# Tuning a minibinder against a 2Fe-2S ferredoxin-type protein

The surface covered by this binder ran from a proline-rich loop near the target's N-terminus, across a short acidic helix, to a patch bearing a tyrosine and a tryptophan. The target was a 2Fe-2S ferredoxin-type domain-containing protein from Acidobacteriota, and its partner was an 85-residue minibinder. All structures and outcomes here were computed, not measured in an experiment.

Target sequence: MSEQTCPPPPVSETSPSQSDLRDLLDPYERLVPIEIVGKPVEVPEKNRLLRCFQYLSLNTISYGDFCWNGDCTNCQVWYHTEGQSKDDDRTGLSCRMDVIEGMVITSMSPFIKLDRITK

Starting binder: GERLREELRYFLEYARRVLRRQGFPVYRTRDELFRRLRRNPDQGYFIFKRYVEAGGEVSPEMEEVFRDMFRDHPRLLRNFERLVQ

A model of the two together, with the target as the first chain:
């Protein structure tokens, strides 16, 4: 009997778990408020913004088309922070920038799909 | 190339099934799927983790591919090394 006759294992569970995500988050002590396209949310401090999106919408970000190293633009967001005019939005790649407490994200790449937010 | 994709054939078939169940694009060829996974380290990591937990075989050649995939992602690399110990 050859080991080359062993088929791939069965697929029984396919969703990432919250413990899988916790292993990827940078350590944090609290959740911070931000706003995403008009919806207030709380996300882990001290983490990349794309990890914060993953925290909010685990499956769609984990299986989404993201390079996590800045080579693509699929994680692009437009935002402003406290003290800025609403007319002065900046842009950034959410995989390369940390979340900013109080930031207001006004639009995002269509590749960023956040369940209860962007539908 | 081709030899590496053959070494990964069972993993790539597993990955197709996972992506189909999750509702994401299922590429027609192993080459297209392999290229997608190499450019998407989080996706590759979560599928690999499920493959290992389901009893999938992991060859040294597979380890080398994933270690290279994660080389610039220290937390993924650390978690990968724990999975293959």
């Amino acid at each position: 009997m050859s080991e080359q006759t062993c088929p791939p294992p069965p697929v029984s569970e396919t969703s990432p778990s919250q413990s899988d995500l916790r292993d990827l988050l940078d350590p944090y002590e609290r959740l911070v408020p931000i706003e995403i396209v008009g919806k207030p949310v709380e996300v882990p401090e001290k983490n990349r913004l794309l990890r914060c999106f993953q925290y909010l919408s685990l499956n769609t970000i984990s299986y989404g088309d993201f390079c996590w190293n800045g080579d693509c633009t699929n994680c692009q967001v437009w935002y402003h922070t406290e003290g800025q005019s609403k007319d002065d939005d900046r842009t950034g790649l959410s995989c390369r920038m940390d979340v900013i407490e109080g930031m207001v994200i006004t639009s995002m790449s269509p590749f960023i799909k956040l369940d209860r937010i962007t539908k | 190339g081709e030899r590496l994709r053959e070494e990964l054939r069972y993993f790539l078939e597993y990955a197709r099934r996972v992506l189909r169940r999750q509702g994401f694009p299922v590429y027609r060829t192993r080459d297209e799927l392999f290229r997608r996974l190499r450019r998407n380290p989080d996706q590759g990591y979560f599928i690999f983790k499920r493959y290992v937990e389901a009893g999938g075989e992991v060859s040294p050649e597979m380890e080398e591919v994933f270690r290279d995939m994660f080389r610039d992602h220290p937390r993924l690399l650390r978690n990968f090394e724990r999975l293959v110990q």

Helix 1 of the binder lay along the proline-rich loop and reached target Y63. Helix 3 spanned the site from target W68 to D20 and P9, while helix 5 met target residues D23 to D26. Each round made one mutation in the binder and compared the result with the parent sequence, meaning the best design up to that point.

## Polar contacts on helices 5 and 3

In the first round, N79D was predicted to impair binding severely. On helix 5, N79 had rested against target D23 and hydrogen-bonded to its backbone, but the mutant could not be placed reliably on the target. Aspartate lacks the amide that lets asparagine donate a hydrogen bond, and its charge was probably repelled by this acidic stretch.

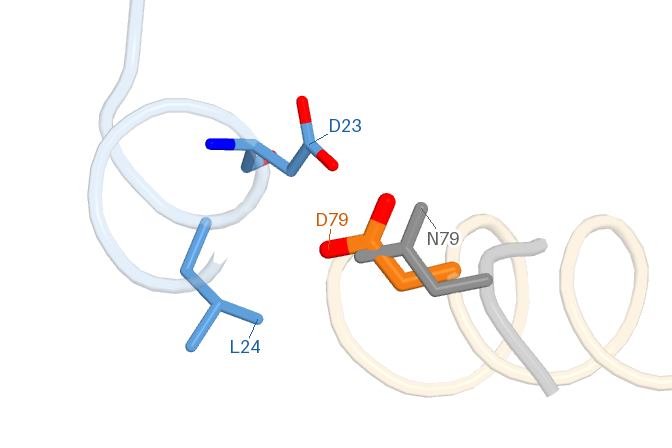
The N79D mutation, with the old side chain in gray, the new one in orange and target D23 and L24 in blue. In every panel, a dashed line is a polar contact in that particular model; the description keeps to bonds found in a majority of the models.

With D42K, computed binding went down sharply. D42, near the start of helix 3, had formed a salt bridge with target R51, hydrogen-bonded to target Q54 and leaned on target W68. The lysine variant had no dependable bound arrangement, plausibly because reversing the charge turned attraction to the arginine into repulsion.

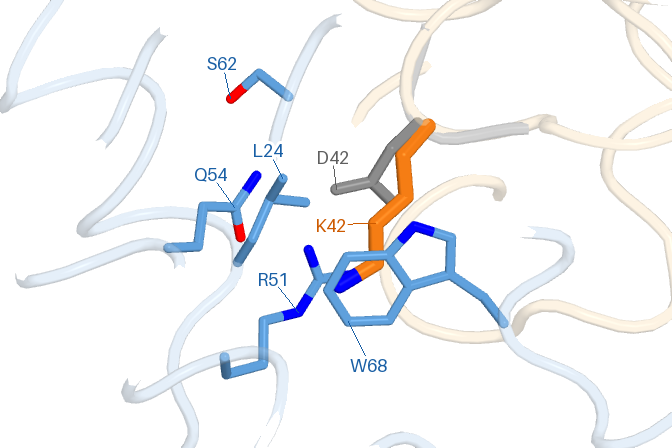
D42K laid onto the parent's pose, among target L24, R51, Q54, S62 and W68.

## The proline-rich loop and the surroundings of target Y63

F24L, in the loop after helix 1, was computed to be highly unfavorable. Leucine still touched target Y63, as phenylalanine had, although binder V18, R21 and Q22 each lost a contact with target T14. Helix 1 may have shifted, but the contact at position 24 itself did not explain the result.

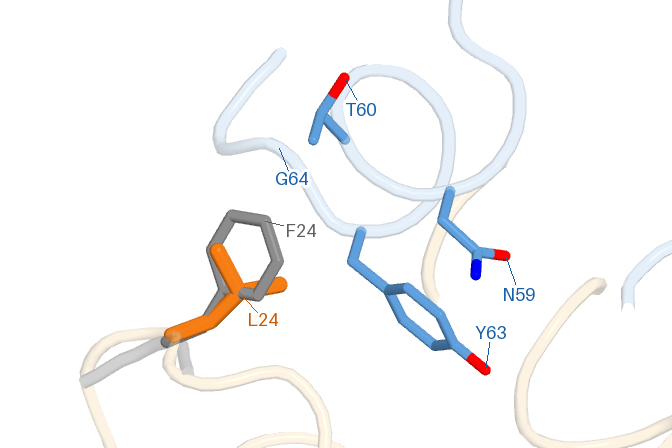
F24L beside target N59, T60, Y63 and G64.

Y10M was predicted to weaken binding. The tyrosine on helix 1 had lain across target C6, P7 and P8 and hydrogen-bonded to the backbone of C6, whereas methionine only grazed these residues. Aromatic rings stack well on prolines, so a thin, flexible side chain was probably a poor substitute.

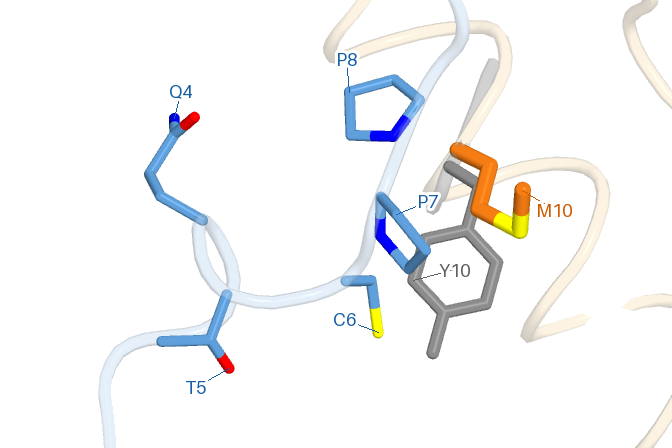
Y10M along target residues Q4 to P8.

One helical turn further on, Y14R was predicted to be very harmful. Y14 had covered target P9 and V11, and with arginine there the binder's position became uncertain. A likely reason was that these nonpolar side chains were better matched by a ring than by a charged group.

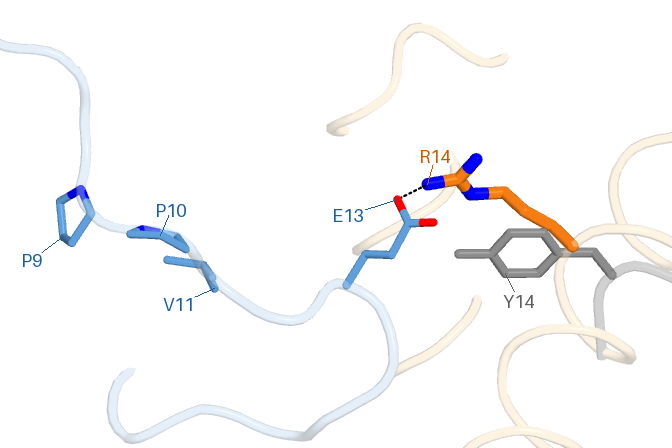
Y14R near target P9, P10, V11 and E13.

Computed binding fell steeply with E57P, in the loop after helix 3. Neither glutamate nor proline held a consistent contact with the target, yet binder V18 and R21 lost their packing against target T14, and R21 its hydrogen bond to the backbone of target V11. Proline restricts backbone geometry, so the effect may have travelled through the binder's own fold.

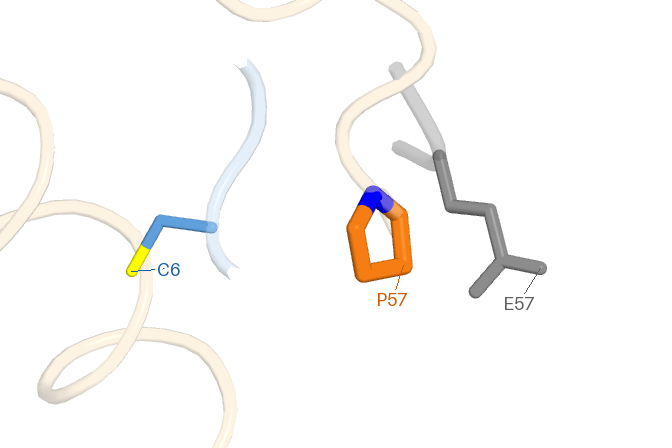
E57P shown with target C6.

The next mutation, L19F on helix 1, was predicted to impair binding. Leucine had only brushed target Y63, and phenylalanine found no lasting partner on the target. Binder R36 gained a contact with target D65, while binder P41 came away from target C67 and W68. The larger ring may have altered how the binder's helices fitted together.

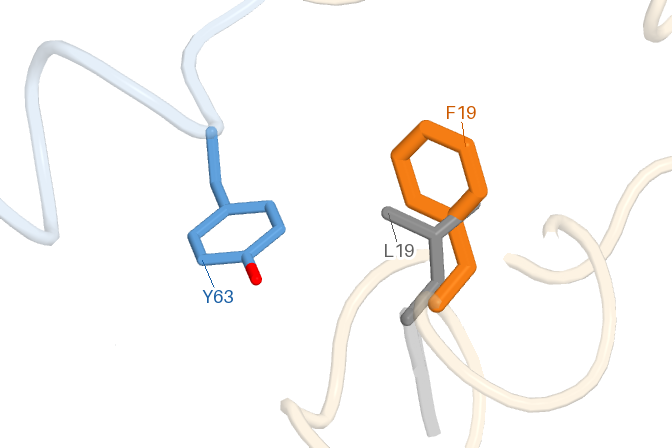
L19F shown with target Y63.

V18Y was predicted to weaken binding greatly. Tyrosine kept the valine's contacts with target V11, T14 and Y63 and added hydrogen bonds to Y63 and the T14 backbone. However, its helix 1 neighbor Q22 lost hydrogen bonds to that backbone and to target N59. The bulky ring probably crowded the site, illustrating how new contacts can come at a neighbor's expense.

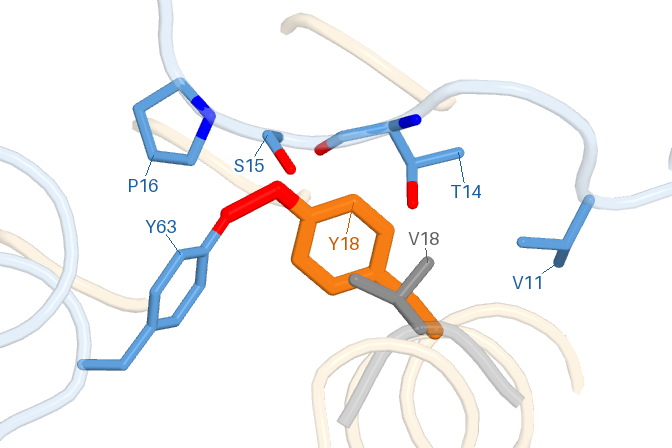
V18Y among target V11, T14, S15, P16 and Y63.

Back in the loop after helix 1, F24E sent computed binding far down. Phenylalanine's packing against target Y63 gave way to glancing contacts with target Y63, G64, D65 and K113, and binder Q22 loosened its hold on target T14. Bringing a negative charge near target D65 may have added to the cost.

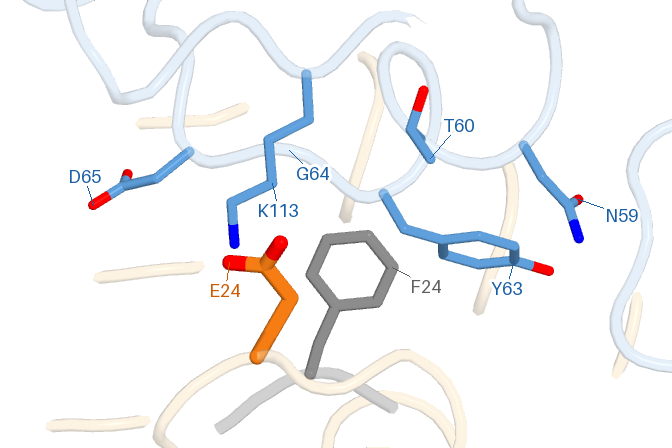
F24E with target residues including Y63, G64, D65 and K113.

Q22R, at the end of helix 1, was computed to be strongly unfavorable. Glutamine had hydrogen-bonded to target N59 and to both the side chain and backbone of target T14. Arginine stayed against target Y63 but traded that network for a bond to target S15. A compact amide that both donates and accepts hydrogen bonds seemed better suited here, and the starting design remained the parent sequence.

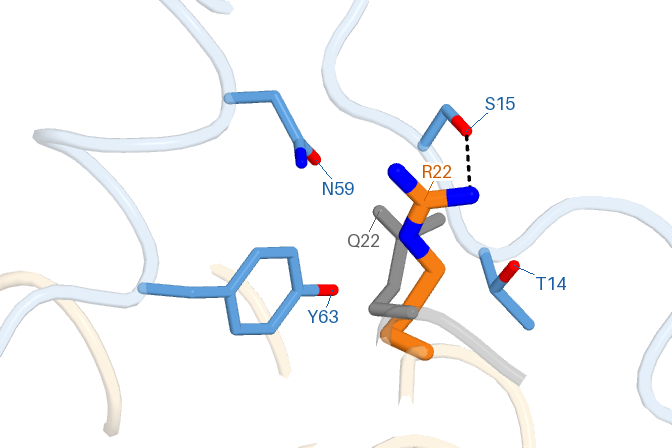
Q22R among target T14, S15, N59 and Y63.

## Helix 5 beside target L24

L76N was predicted to improve binding, and the variant became the parent sequence. Leucine had packed against target L24, while asparagine made only light contact with target L24 and R51. Next door, binder R75 gained a hydrogen bond to the backbone of target D23. The smaller, polar residue may have let helix 5 settle differently, outweighing the lost hydrophobic contact.

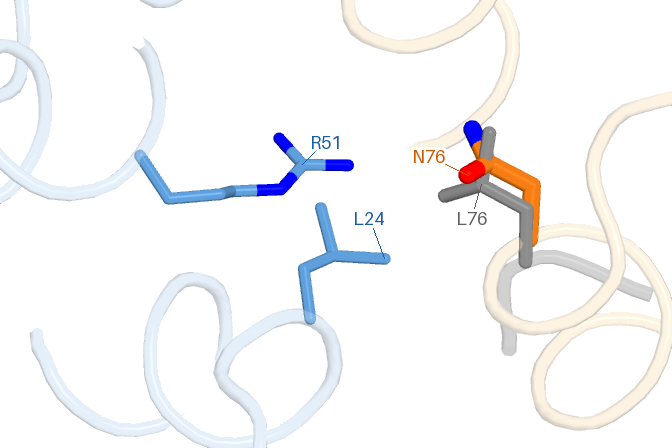
L76N near target L24 and R51.

## Helix 1 along the target's N-terminal segment

Added to L76N, E13R was predicted to be very harmful. Arginine retained the glutamate's contact with target P8 and reached the backbone of target C6 with a hydrogen bond. Further along helix 1, V18 and Q22 lost contacts with target T14, and L19 left target Y63. The gain at one end of the helix may have unseated the other.

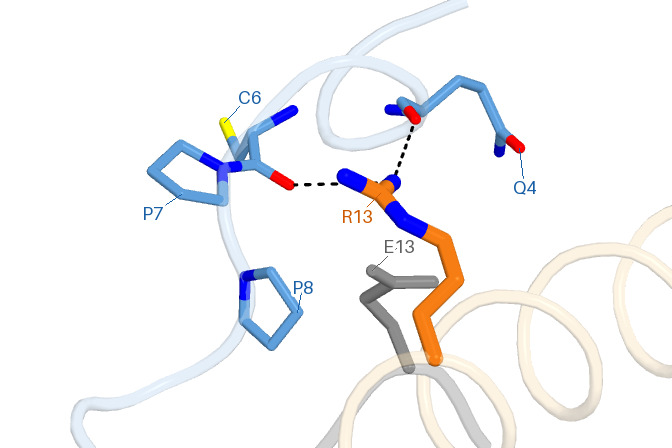
E13R beside target Q4, C6, P7 and P8.

Y10W left computed binding essentially unchanged and was not kept. In this parent sequence, the tyrosine lay against target P7 and P8. Tryptophan extended that coverage to target T5 and C6, hydrogen-bonding to T5 and the C6 backbone. Taken with Y10M, this suggested that an aromatic face on the prolines mattered, while extra reach added little.

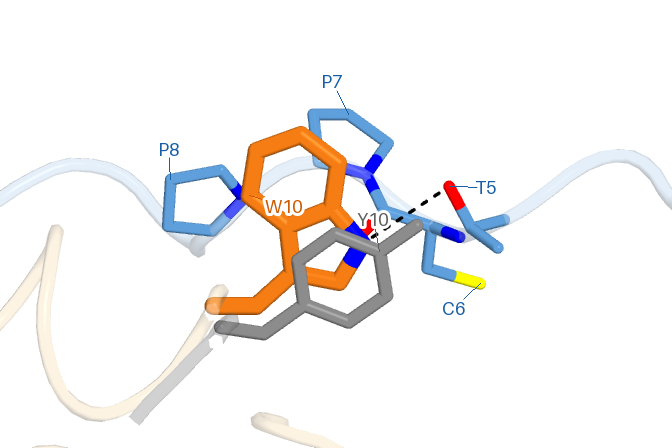
Y10W along target T5, C6, P7 and P8.

## The patch around target W68 and the acidic helix

P41F, at the start of helix 3, was predicted to impair binding heavily. Proline had fitted against target C67 and W68, and phenylalanine held only W68. Helix 1 also lost contacts with target T14 and Y63. Proline often suits the first turn of a helix, so both its shape and its rigidity may have been missed.

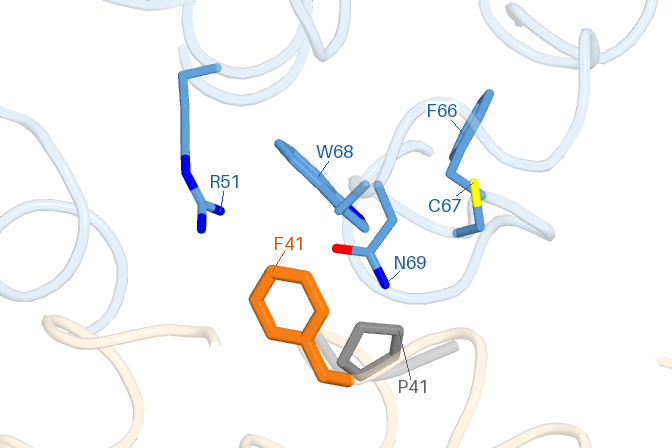
P41F with target R51, F66, C67, W68 and N69.

R75A was predicted to strengthen binding and joined L76N in the parent sequence. On helix 5, arginine had made a salt bridge with target D26 and hydrogen bonds to the backbone of target D23 and L25. Alanine gave these up and sat against target L24. Exposed polar bonds often yield little because water competes for them, and a small, helix-favoring residue may have offered a closer fit.

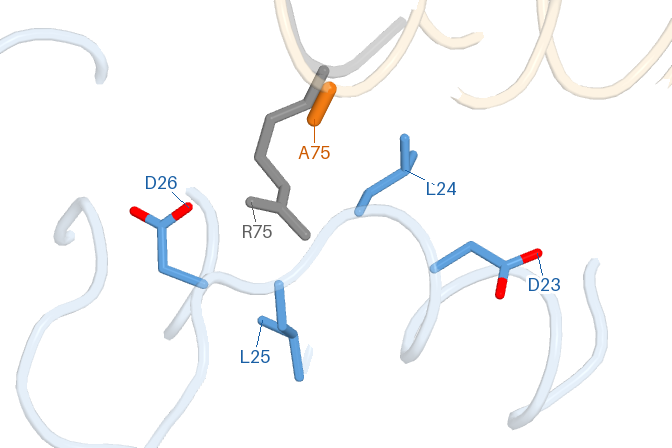
R75A facing target D23, L24, L25 and D26.

On the L76N+R75A background, D42A was computed to be highly unfavorable. Alanine still touched target W68 but could not reproduce the aspartate's bonds to target R51 and Q54. Nearby, binder N40 lost hydrogen bonds to target D65 and F66. A methyl group apparently offered too little in return for these polar links.

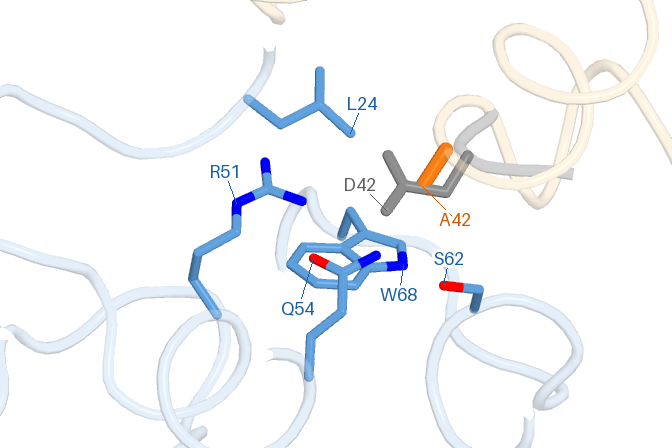
D42A among target L24, R51, Q54, S62 and W68.

At the same position, D42Y was predicted to be harmless, though it brought no gain and was set aside. Tyrosine also lacked the bonds to target R51 and Q54, but it packed against target L24, S62 and W68. Binder F46 moved from target L24 and S62 to T14 and S15. The added packing probably made up for the salt bridge, which alanine was too small to do and lysine perhaps too positive.

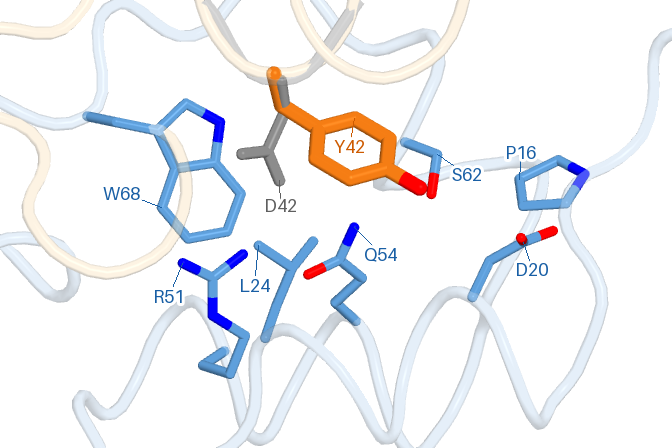
D42Y with target residues including L24, R51, Q54, S62 and W68.

With P41K, computed binding dropped a long way. Where proline had nestled against target C67 and W68, lysine merely skimmed target C67 and N69, and binder Q22 lost contacts with target T14. As with phenylalanine, a longer side chain seemed unable to replace the compact ring at the start of helix 3.

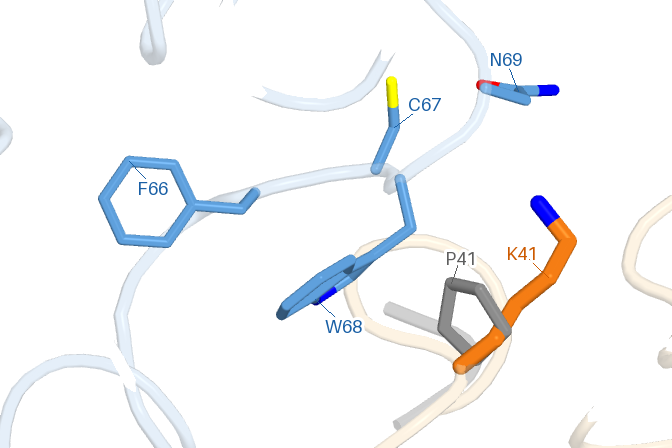
P41K beside target F66, C67, W68 and N69.

## The binder loop over target Y63

F24T was computed to be neutral, and the parent sequence stayed as it was. Threonine made only faint contact with target Y63, against which phenylalanine had packed. The ring was therefore dispensable, at least alongside L76N+R75A. The contacts did not explain why threonine was tolerated when leucine and glutamate, both tried in the starting design, were not.

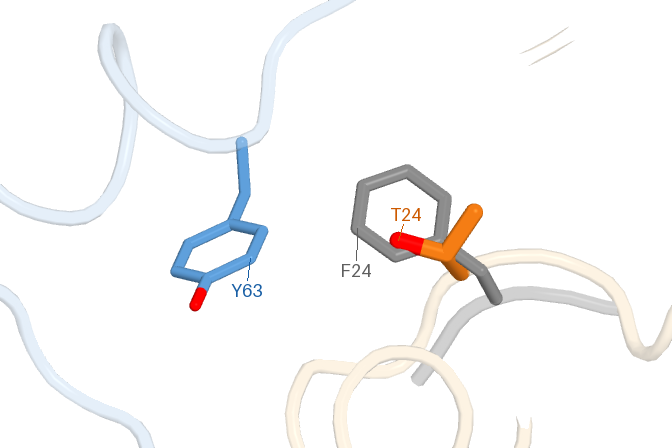
F24T next to target Y63.

## The interface as a whole

The best design was L76N+R75A, which was predicted to bind far better than the starting sequence and had a confidently modelled interface.

Final binder: GERLREELRYFLEYARRVLRRQGFPVYRTRDELFRRLRRNPDQGYFIFKRYVEAGGEVSPEMEEVFRDMFRDHPANLRNFERLVQ

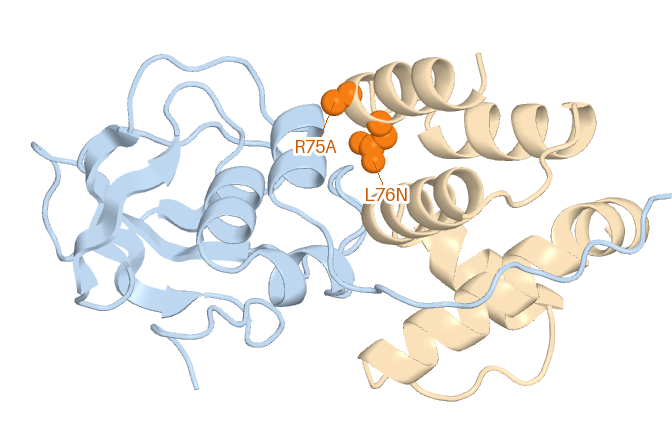
The final complex, with the target in pale blue, the binder in pale orange and the side chains changed by L76N+R75A as orange spheres.

Along the target's proline-rich loop, the predictions favored aromatic binder residues: tyrosine or tryptophan at position 10, and tyrosine over arginine at 14. Between target T14 and Y63, they preferred the small V18 and the hydrogen-bonding amide of Q22. Against target W68, they favored proline at binder position 41 and, at 42, either aspartate to pair with target R51 or tyrosine to fill the space. Binder F46, K49 and R50 also engaged target D20, but were never varied.

Beside the target's acidic helix, the predictions favored a neutral amide at binder position 79, alanine at 75 and asparagine at 76. They argued against negative charge at 24 or 79, positive charge at 13, 14, 22, 41 or 42, bulky rings at 18, 19 or 41, leucine at 24 and proline at 57. Both predicted gains came from smaller side chains on helix 5, with the residues of helices 1 and 3 left intact.